# Reading a nanobody interface one side chain at a time

The target was an HTH DNA binding domain-containing protein from Haladaptatus: MPTIIEFTVPADEFPLGQIFQDFPDVEIELERMIPTNHALIPYFWVWGPKITNIAAHFKDNPAVQSVDFVDEVEGGGLFRTKWNTDVEGILKGIAEIDIVLLSATGSETKWQFELRTVDSTGITQFQRYCKDNNIDITITRLYALSEMRTGEQYHITTDQEEALIAAFEAGYFNEPREVTLKDIAQEMEITRQSLAARLRRGYRNLIANTLLHETE

The starting binder was a nanobody (VHH): QVQLVESGGGLVQAGGSLRLSCAASGSTSNINSMGWYRQAPGKQRELVAVINKDGSIFYADSVEGRSTISSDNAKNTVYLQLSSLKPEDTAVYYCNAIPRSEEIRGRYQDYWGQGTQVTVSS

Folding the sequences together gives this model.
């Protein structure tokens, strides 16, 4: 069963964490990539005020060879770096163990990581790596995923999923709408009332499990 | 909805043992993982042990070799046996249940109990 681990480390466990001494109000987010043997993640976002002043401070970082400002959005900027080689630590551990980095964010106090493994053995291996390398992790959440069917992750029945997909593919959700519930129900060989009920229950479950994070 | 009720906390002398129980009620068929977390004063909440629906088990380093997590599926109850207790095991222990969901950061549901105090005296 695929397993998720969420954990924190102190801010200085990753080389970019030195910047927080001078810029305590920013947050750093690593671009979502799987690290390779050839390079660390070359892209990162910086969120917060005064991002144009930050590039110079990365040049003083011993783990960073160069930093380029790539793009600006509201409230943040994207940067590209060339890392100095032989950077040891948590990203090297992630790259050497068969695990997927889902997110990594850093602030003045800590880095927060979210990893996905094929099963719980990958998490045990990663915890061993951290212990052997004196990386102080605090595991804040750990759980298995169930990915048997797309609808199950949102608590949608097979009938609800079928109705939602049929309505979507027929153009019911388009603007302007391309079909009626009557047309879809006739193709599915059910009543219009039955289709409407399935769609409404499907919407409710999607909203509860995506926007509200809860199912009744 | 899922409700979690912890029991078994209390005061125990160092070197002693304690068994925590967490009974789940409500819509329990969707639960994929159950576990125990603890929070000492001034510290962040941390994992103690997790048991997954497939029977796989994980222990935090701080309690490995001193704890056993188990489940009774007929009672929807998860147990944490702690032995060789130390003063640093003093914390509020929380039961956690995670329903079947695909995680996206900030897009998943947890259920938490109210917590039970464990105090280990020398």
């Amino acid at each position: 069963m695929p397993t998720i681990i969420e954990f924190t480390v102190p801010a200085d466990e990753f080389p970019l964490g030195q910047i927080f001494q001078d810029f305590p109000d920013v947050e750093i987010e690593l671009e979502r990539m799987i690290p390779t043997n050839h390079a660390l993640i070359p892209y990162f976002w910086v969120w917060g005020p005064k991002i144009t002043n930050i590039a110079a401070h990365f040049k003083d970082n011993p783990a960073v060879q160069s930093v380029d400002f790539v793009d600006e959005v509201e409230g943040g900027g994207l940067f590209r770096t060339k890392w100095n080689t032989d950077v040891e630590g948590i990203l090297k551990g992630i790259a050497e163990i068969d695990i997927v980095l889902l997110s990594a964010t850093g602030s003045e106090t800590k880095w927060q990581f979210e990893l996905r493994t094929v099963d719980s053995t990958g998490i045990t291996q990663f915890q061993r790596y951290c212990k052997d390398n004196n990386i102080d992790i605090t595991i804040t959440r750990l759980y298995a995923l169930s990915e048997m069917r797309t609808g199950e992750q949102y608590h949608i029945t097979t009938d609800q999923e079928e109705a939602l997909i049929a309505a979507f593919e027929a153009g019911y959700f388009n603007e302007p709408r391309e079909v009626t519930l009557k047309d879809i129900a006739q193709e599915m060989e059910i009543t219009r009332q039955s289709l409407a009920a399935r769609l409404r229950r499907g919407y409710r479950n999607l909203i509860a499990n995506t926007l509200l994070h809860e199912t009744e | 909805q899922v409700q979690l009720v912890e029991s078994g906390g209390g005061l125990v002398q160092a070197g002693g043992s304690l068994r925590l129980s967490c009974a789940a009620s409500g819509s329990t068929s969707n639960i994929n993982s159950m576990g125990w977390y603890r929070q000492a004063p001034g510290k962040q909440r941390e994992l103690v042990a997790v048991i997954n629906k497939d029977g796989s088990i994980f222990y935090a380093d701080s309690v490995e070799g001193r704890s056993t997590i188990s489940s009774d599926n007929a009672k929807n109850t998860v147990y944490l046996q702690l032995s060789s207790l130390k003063p640093e095991d003093t914390a509020v222990y929380y039961c956690n249940a995670i329903p079947r969901s695909e995680e996206i950061r900030g897009r998943y549901q947890d259920y938490w109990g109210q917590g039970t105090q464990v105090t280990v005296s020398s």

The site centred on the target strand from T138 to A144 and the helix carrying I123 and Q127. The binder's framework hydrogen-bonded to the strand's backbone, CDR2 covered target I123 and L142, and CDR3 met target R141 and Y143. Numbering is sequential along each chain and follows no antibody scheme. All structures and binding outcomes here were computed, not measured.

## CDR2 against the strand and helix

Step 1 changed N to L at position 52, where the asparagine had rested on target A144. Predicted affinity improved, and this became the working design. In a shifted pose, leucine lay against target L142 and Y143, and binder S56 gained a hydrogen bond to target S120. A nonpolar side chain probably suited this hydrophobic patch better than an amide.

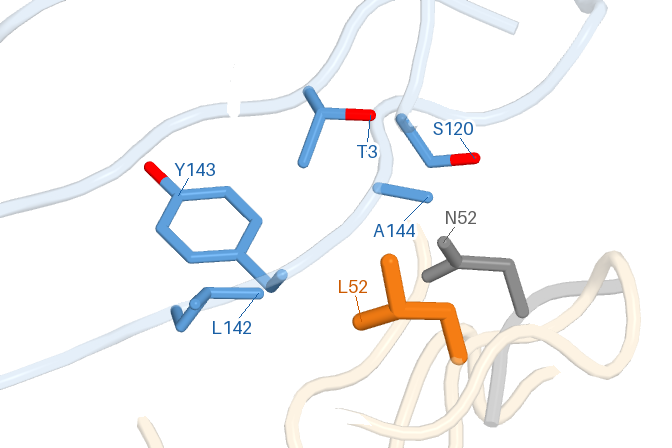
N to L at position 52, with the old side chain gray, the new one orange, and target residues including L142, Y143 and A144 blue. These views use one predicted model apiece and draw its polar contacts as dashes; only those that persist from model to model count as bonds in the text.

Step 2 changed L to R at position 52, on target L142 and Y143, and D to N at position 110, the salt-bridge partner of target R141. Compared with the working design, the variant lost predicted affinity and was dropped. The pose moved, arginine hydrogen-bonded to target T3, and the salt bridge disappeared. Losing either the hydrophobic contact or the charge pair could have mattered.

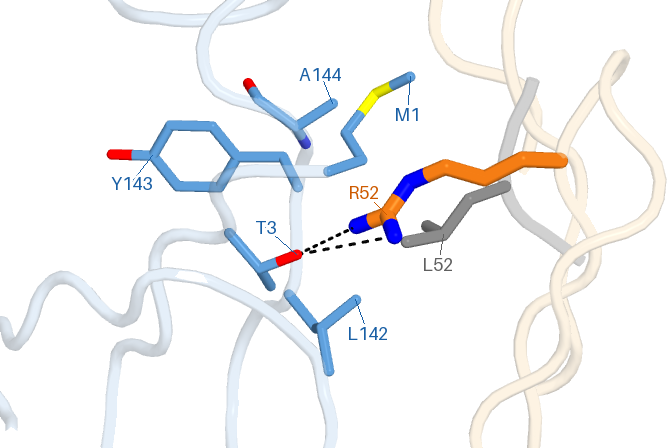
L to R at position 52 near target T3, L142 and A144, with the old binder overlaid on the new pose.

Step 3 changed F to N at position 58 and E to P at position 102. The ring had covered target S120, I123, T124 and L142, and the glutamate had touched target M148. The computed verdict was a loss, so neither was kept. Asparagine reached only target L142, and proline had no lasting partner. Losing the ring's broad surface was a plausible cause, though the proline may have contributed.

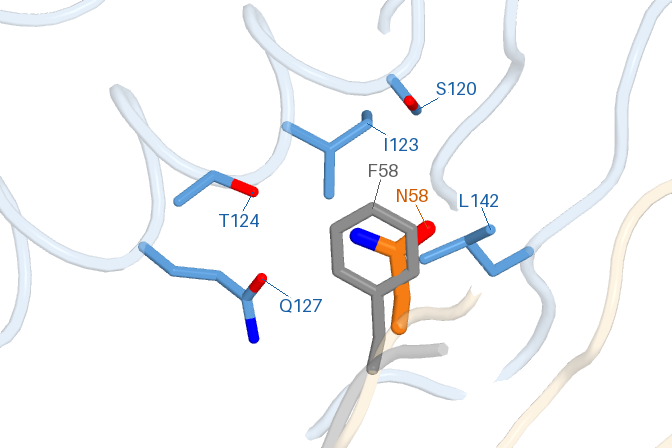
F to N at position 58, with target S120, I123, T124 and L142.

Step 4 changed S to T at position 56, which had hydrogen-bonded to target S120. With threonine in place, predicted binding fell, and serine stayed. The bond survived, but binder Y37 lost target R141 and binder Q44 lost target T8. The added methyl may have disturbed how the framework sat.

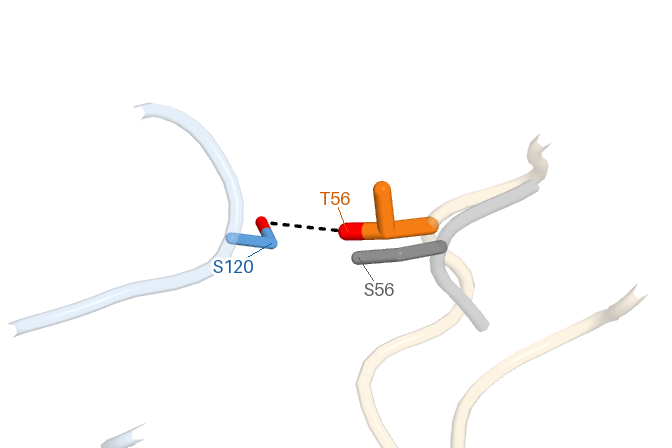
S to T at position 56 beside target S120.

Step 5 changed L to V at position 52, on target L142 and Y143, and Y to E at position 59, whose backbone had bonded to target Q127. Predicted affinity was severely compromised, and both were discarded. In an altered pose, valine touched target L142 and A144, while glutamate held no stable contact. The shorter side chain, the new charge or both may have unseated CDR2.

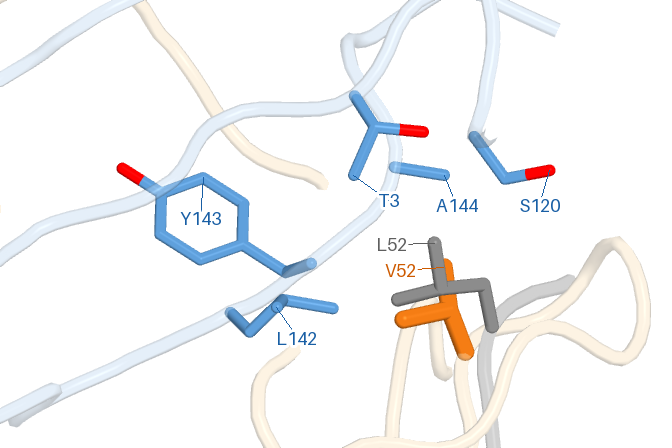
L to V at position 52, with target L142, Y143 and A144.

## The loops around the rim

Step 6 changed N to D at position 32, which had grazed target A144, L145 and S146, and K to S at position 53, which had leaned on target M1. Against the working design, the pair showed a gain in predicted affinity and was carried forward. Aspartate hydrogen-bonded to target S146, while serine only brushed M1 and A144. The new bond or the removal of lysine's positive charge near the target's amino terminus might have helped.

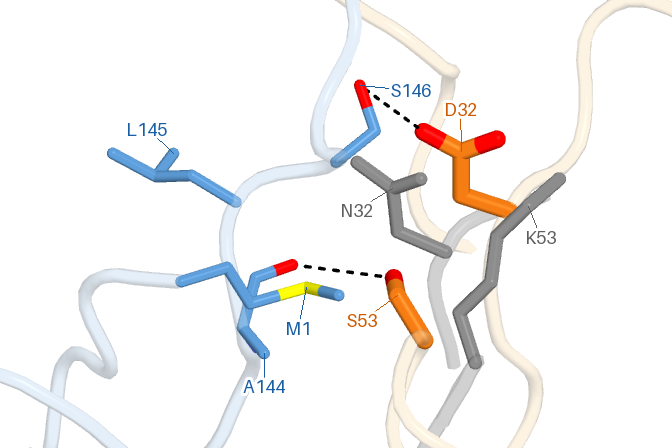
N to D at position 32 and K to S at position 53, with target M1, A144 and S146.

Step 7 changed Y to L at position 108, whose ring had lain on target Y143. The computed verdict was neutral, and tyrosine stayed. The pose shifted and leucine found no consistent partner, suggesting that the ring contact was dispensable in this design.

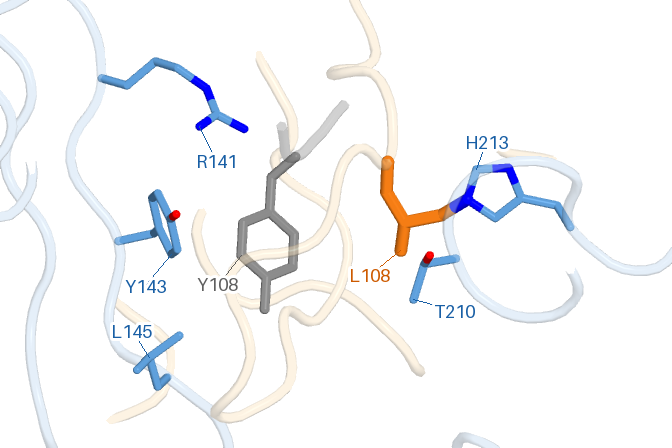
Y to L at position 108, with target R141, Y143 and L145.

Step 8 changed L to I at position 52, then on target L142, Y143 and A144, and S to E at position 53, which had skimmed target M1 and A144. With both in place, predicted binding stayed level, and neither was adopted. Isoleucine retained target Y143 and A144, and glutamate reached M1. A nonpolar residue of leucine's size appeared to be an adequate substitute.

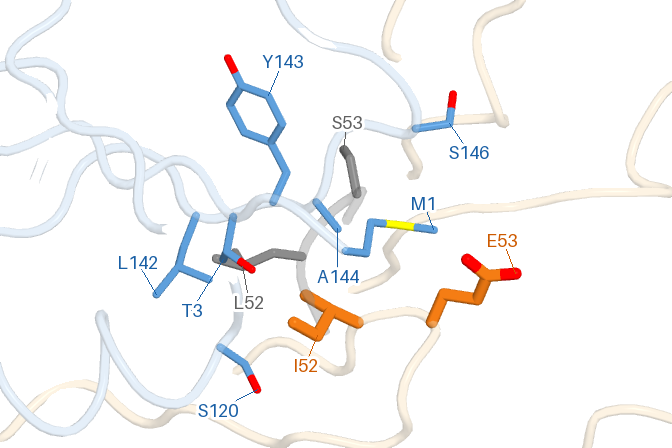
L to I at position 52 and S to E at position 53, with target M1, L142, Y143 and A144.

Step 9 changed D to N at position 54, which had touched target M1 and bonded to S120, and D to G at position 110, paired with target R141. Predicted affinity was essentially unaltered, and the working design stood. The pose moved, leaving only glancing contacts at both positions. The lost polar interactions may have been worth little because water competed for the same groups.

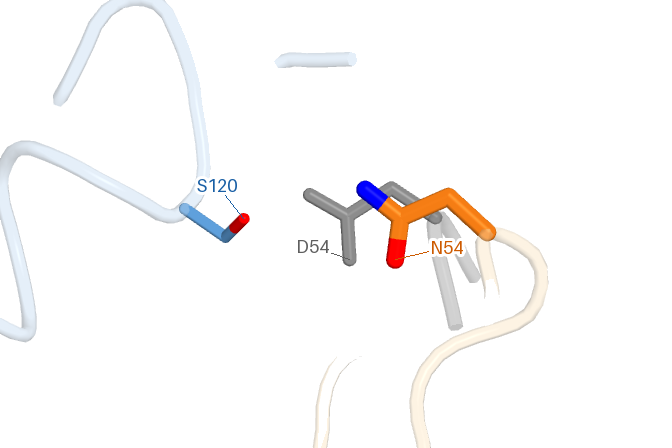
D to N at position 54 near target S120, with the old binder overlaid on the new pose.

Step 10 changed S to Y at position 53, at the edge of target M1 and A144, and Y to E at position 108, on target Y143. Relative to the working design, predicted affinity showed no clear change, and the pair was set aside. The new tyrosine met target M1 and S146, while glutamate made no steady contact. The effects may have cancelled, or both may have been small.

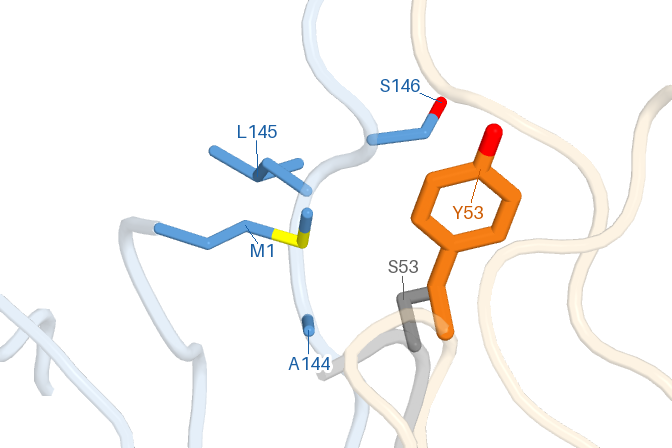
S to Y at position 53, with target M1, A144 and S146.

Step 11 changed D to N at position 32, bonded to target S146, and Y to L at position 108, on target Y143. The modelled verdict was neutral, so the working design remained. Asparagine lost the bond, and leucine touched target E216. Since that leucine alone had also been neutral, the bond seemed unlikely to explain all of step 6's gain.

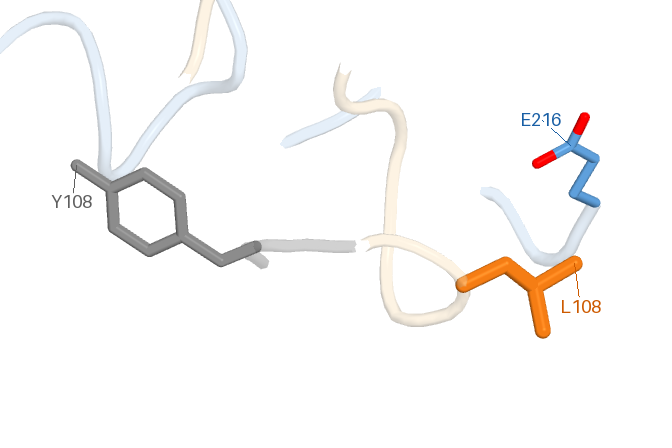
Y to L at position 108 near target E216, with the old binder overlaid on the new pose.

## CDR2 around target S120 and L142

Step 12 changed S to R at position 56, bonded to target S120, and F to Y at position 58, spanning target S120, I123, T124 and L142. With these in place, predicted binding fell, and both were dropped. Arginine bonded to target T3 and the M1 backbone, and tyrosine to the S120 backbone. However, binder D54 and Y59 lost their bonds to the helix, perhaps displaced by the added bulk.

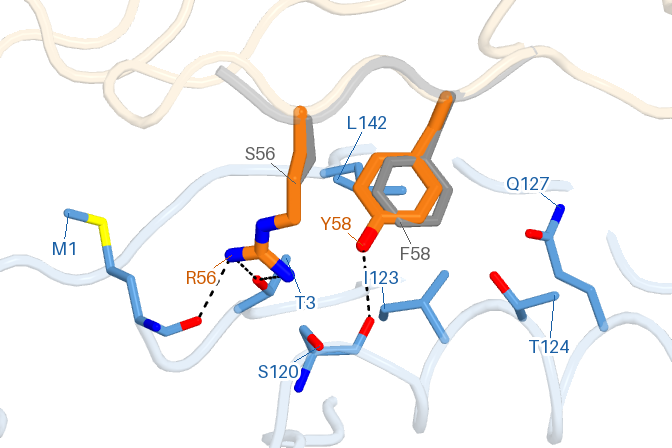
S to R at position 56 and F to Y at position 58 near target M1, T3, S120 and I123, with the old binder overlaid on the new pose.

Step 13 changed S to Q at position 56, the hydrogen-bond partner of target S120. Predicted affinity was compromised, and serine stayed. Glutamine kept the bond, but binder D54 and Y59 again lost theirs, and binder F58 left target T124. Together with threonine and arginine, this suggested that the position had room only for a very small residue.

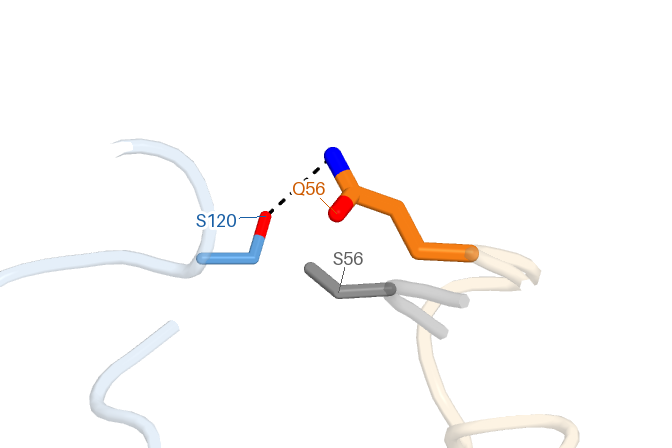
S to Q at position 56 beside target S120.

Step 14 changed L to T at position 52, on target L142 through A144, and F to Y at position 58, on the target helix and L142. Compared with the working design, the variant showed a large loss of predicted affinity and was discarded. Its placement was too uncertain for contacts to explain the result. Both mutations added hydroxyls to a hydrophobic patch, where burying them may have been costly.

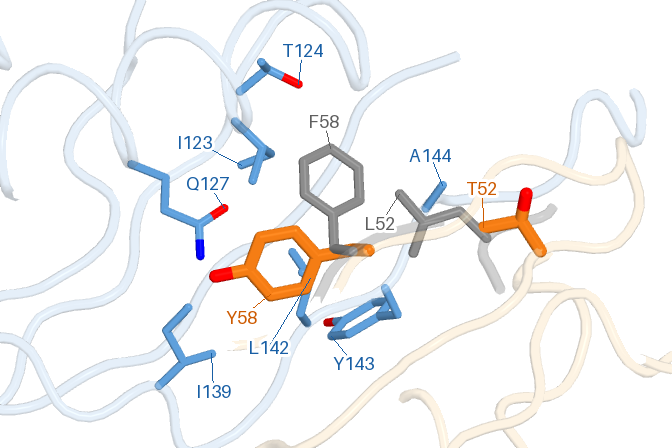
L to T at position 52 and F to Y at position 58 near target I123, L142 and Y143, with the variant overlaid on the earlier pose.

## CDR3 along the strand and adjoining loop

Step 15 changed R to K at position 107, which had made no persistent target contact. The computed verdict was neutral, and arginine stayed. Lysine also found no partner, so exchanging one positive side chain for another probably altered little.

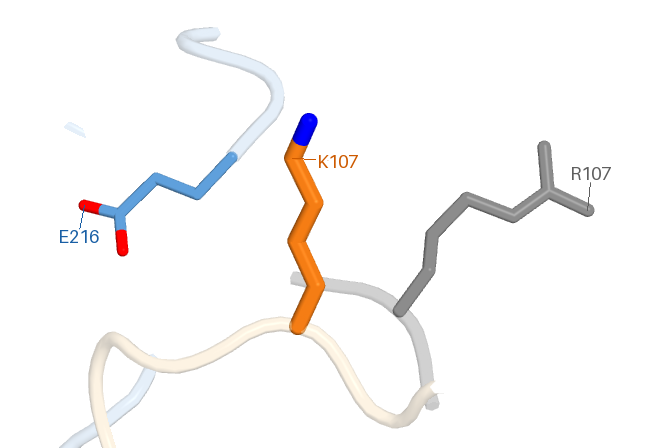
R to K at position 107 with target E216, the old binder overlaid on the new pose.

Step 16 changed R to P at position 100, which had rested on target S146, and R to P at position 105, which had lacked a stable partner. With both prolines in place, predicted binding rose, and they entered the working design. Binder P100 met target E147, and the backbones of binder P105 and G106 hydrogen-bonded to target T150. Proline restricts backbone motion and may have held CDR3 in a suitable shape, although neither mutation was tested alone.

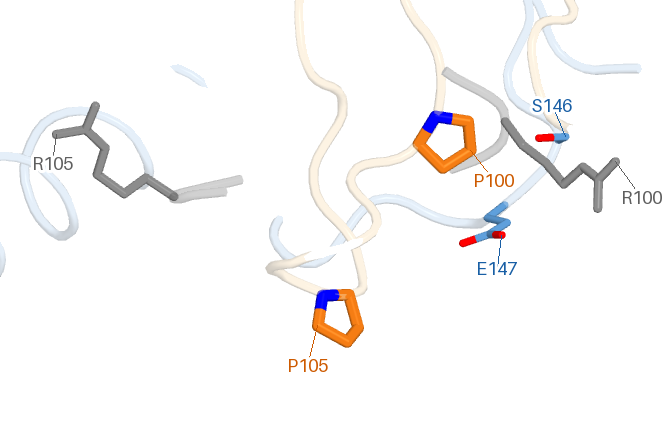
R to P at positions 100 and 105 with target S146 and E147, the old binder overlaid on the new pose.

Step 17 changed I to T at position 98, which had sat against target R141 and Y143. Predicted affinity was compromised, and isoleucine stayed. In a shifted pose, threonine kept only target Y143, and binder S33 lost its hold on target Y143 and A144. Isoleucine's larger nonpolar surface probably helped seat the binder on the strand.

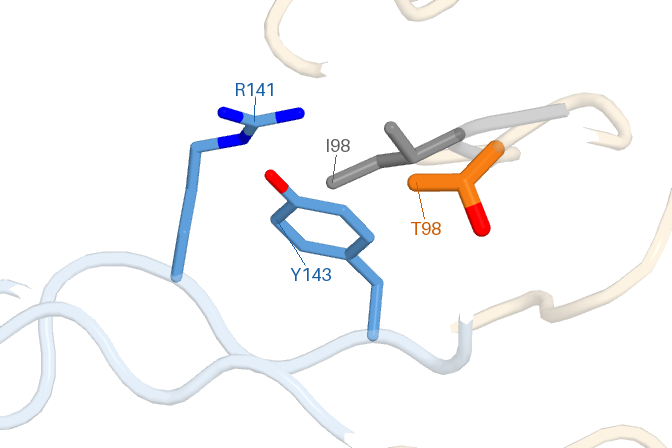
I to T at position 98, with target R141 and Y143.

## The interface as a whole

The best design came from step 16 and carried L52, D32, S53, P100 and P105. Its interface was confidently modelled, and it was predicted to bind far better than the start.

Its sequence was: QVQLVESGGGLVQAGGSLRLSCAASGSTSNIDSMGWYRQAPGKQRELVAVILSDGSIFYADSVEGRSTISSDNAKNTVYLQLSSLKPEDTAVYYCNAIPPSEEIPGRYQDYWGQGTQVTVSS

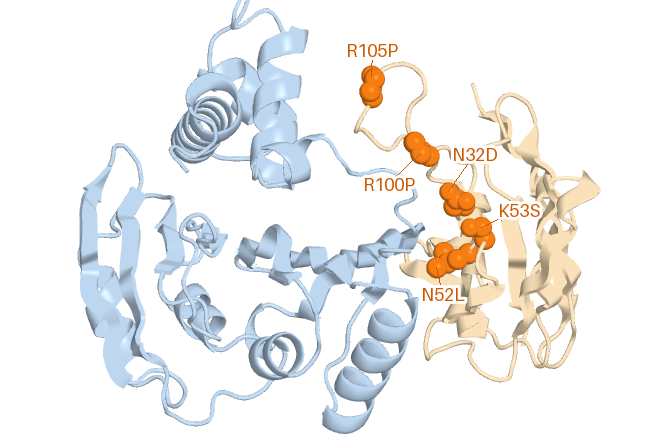
The final complex, with the target pale blue, the binder pale orange, and side chains that differ from the start as orange spheres.

The predictions favored a binder whose Y37 and L47 hydrogen-bonded along the target strand, with nonpolar side chains alongside. These were leucine or possibly isoleucine at position 52 near target A144, phenylalanine at 58 across target I123, T124 and L142, and isoleucine at 98 against target R141 and Y143. They also favored a small serine at 56 facing target S120, the binder pair D32 and S53, and prolines together at 100 and 105. Binder positions 54, 107, 108 and 110 tolerated some substitutions, though these were tested only before the prolines arrived.

The predictions argued against enlarging position 56 or putting a smaller, polar residue at 98. Less directly, since the mutations came in pairs, they disfavored polar or smaller residues at 52, asparagine or tyrosine at 58, and glutamate at 59. In CDR2, they favored preserving a close fit over adding bulk for extra hydrogen bonds.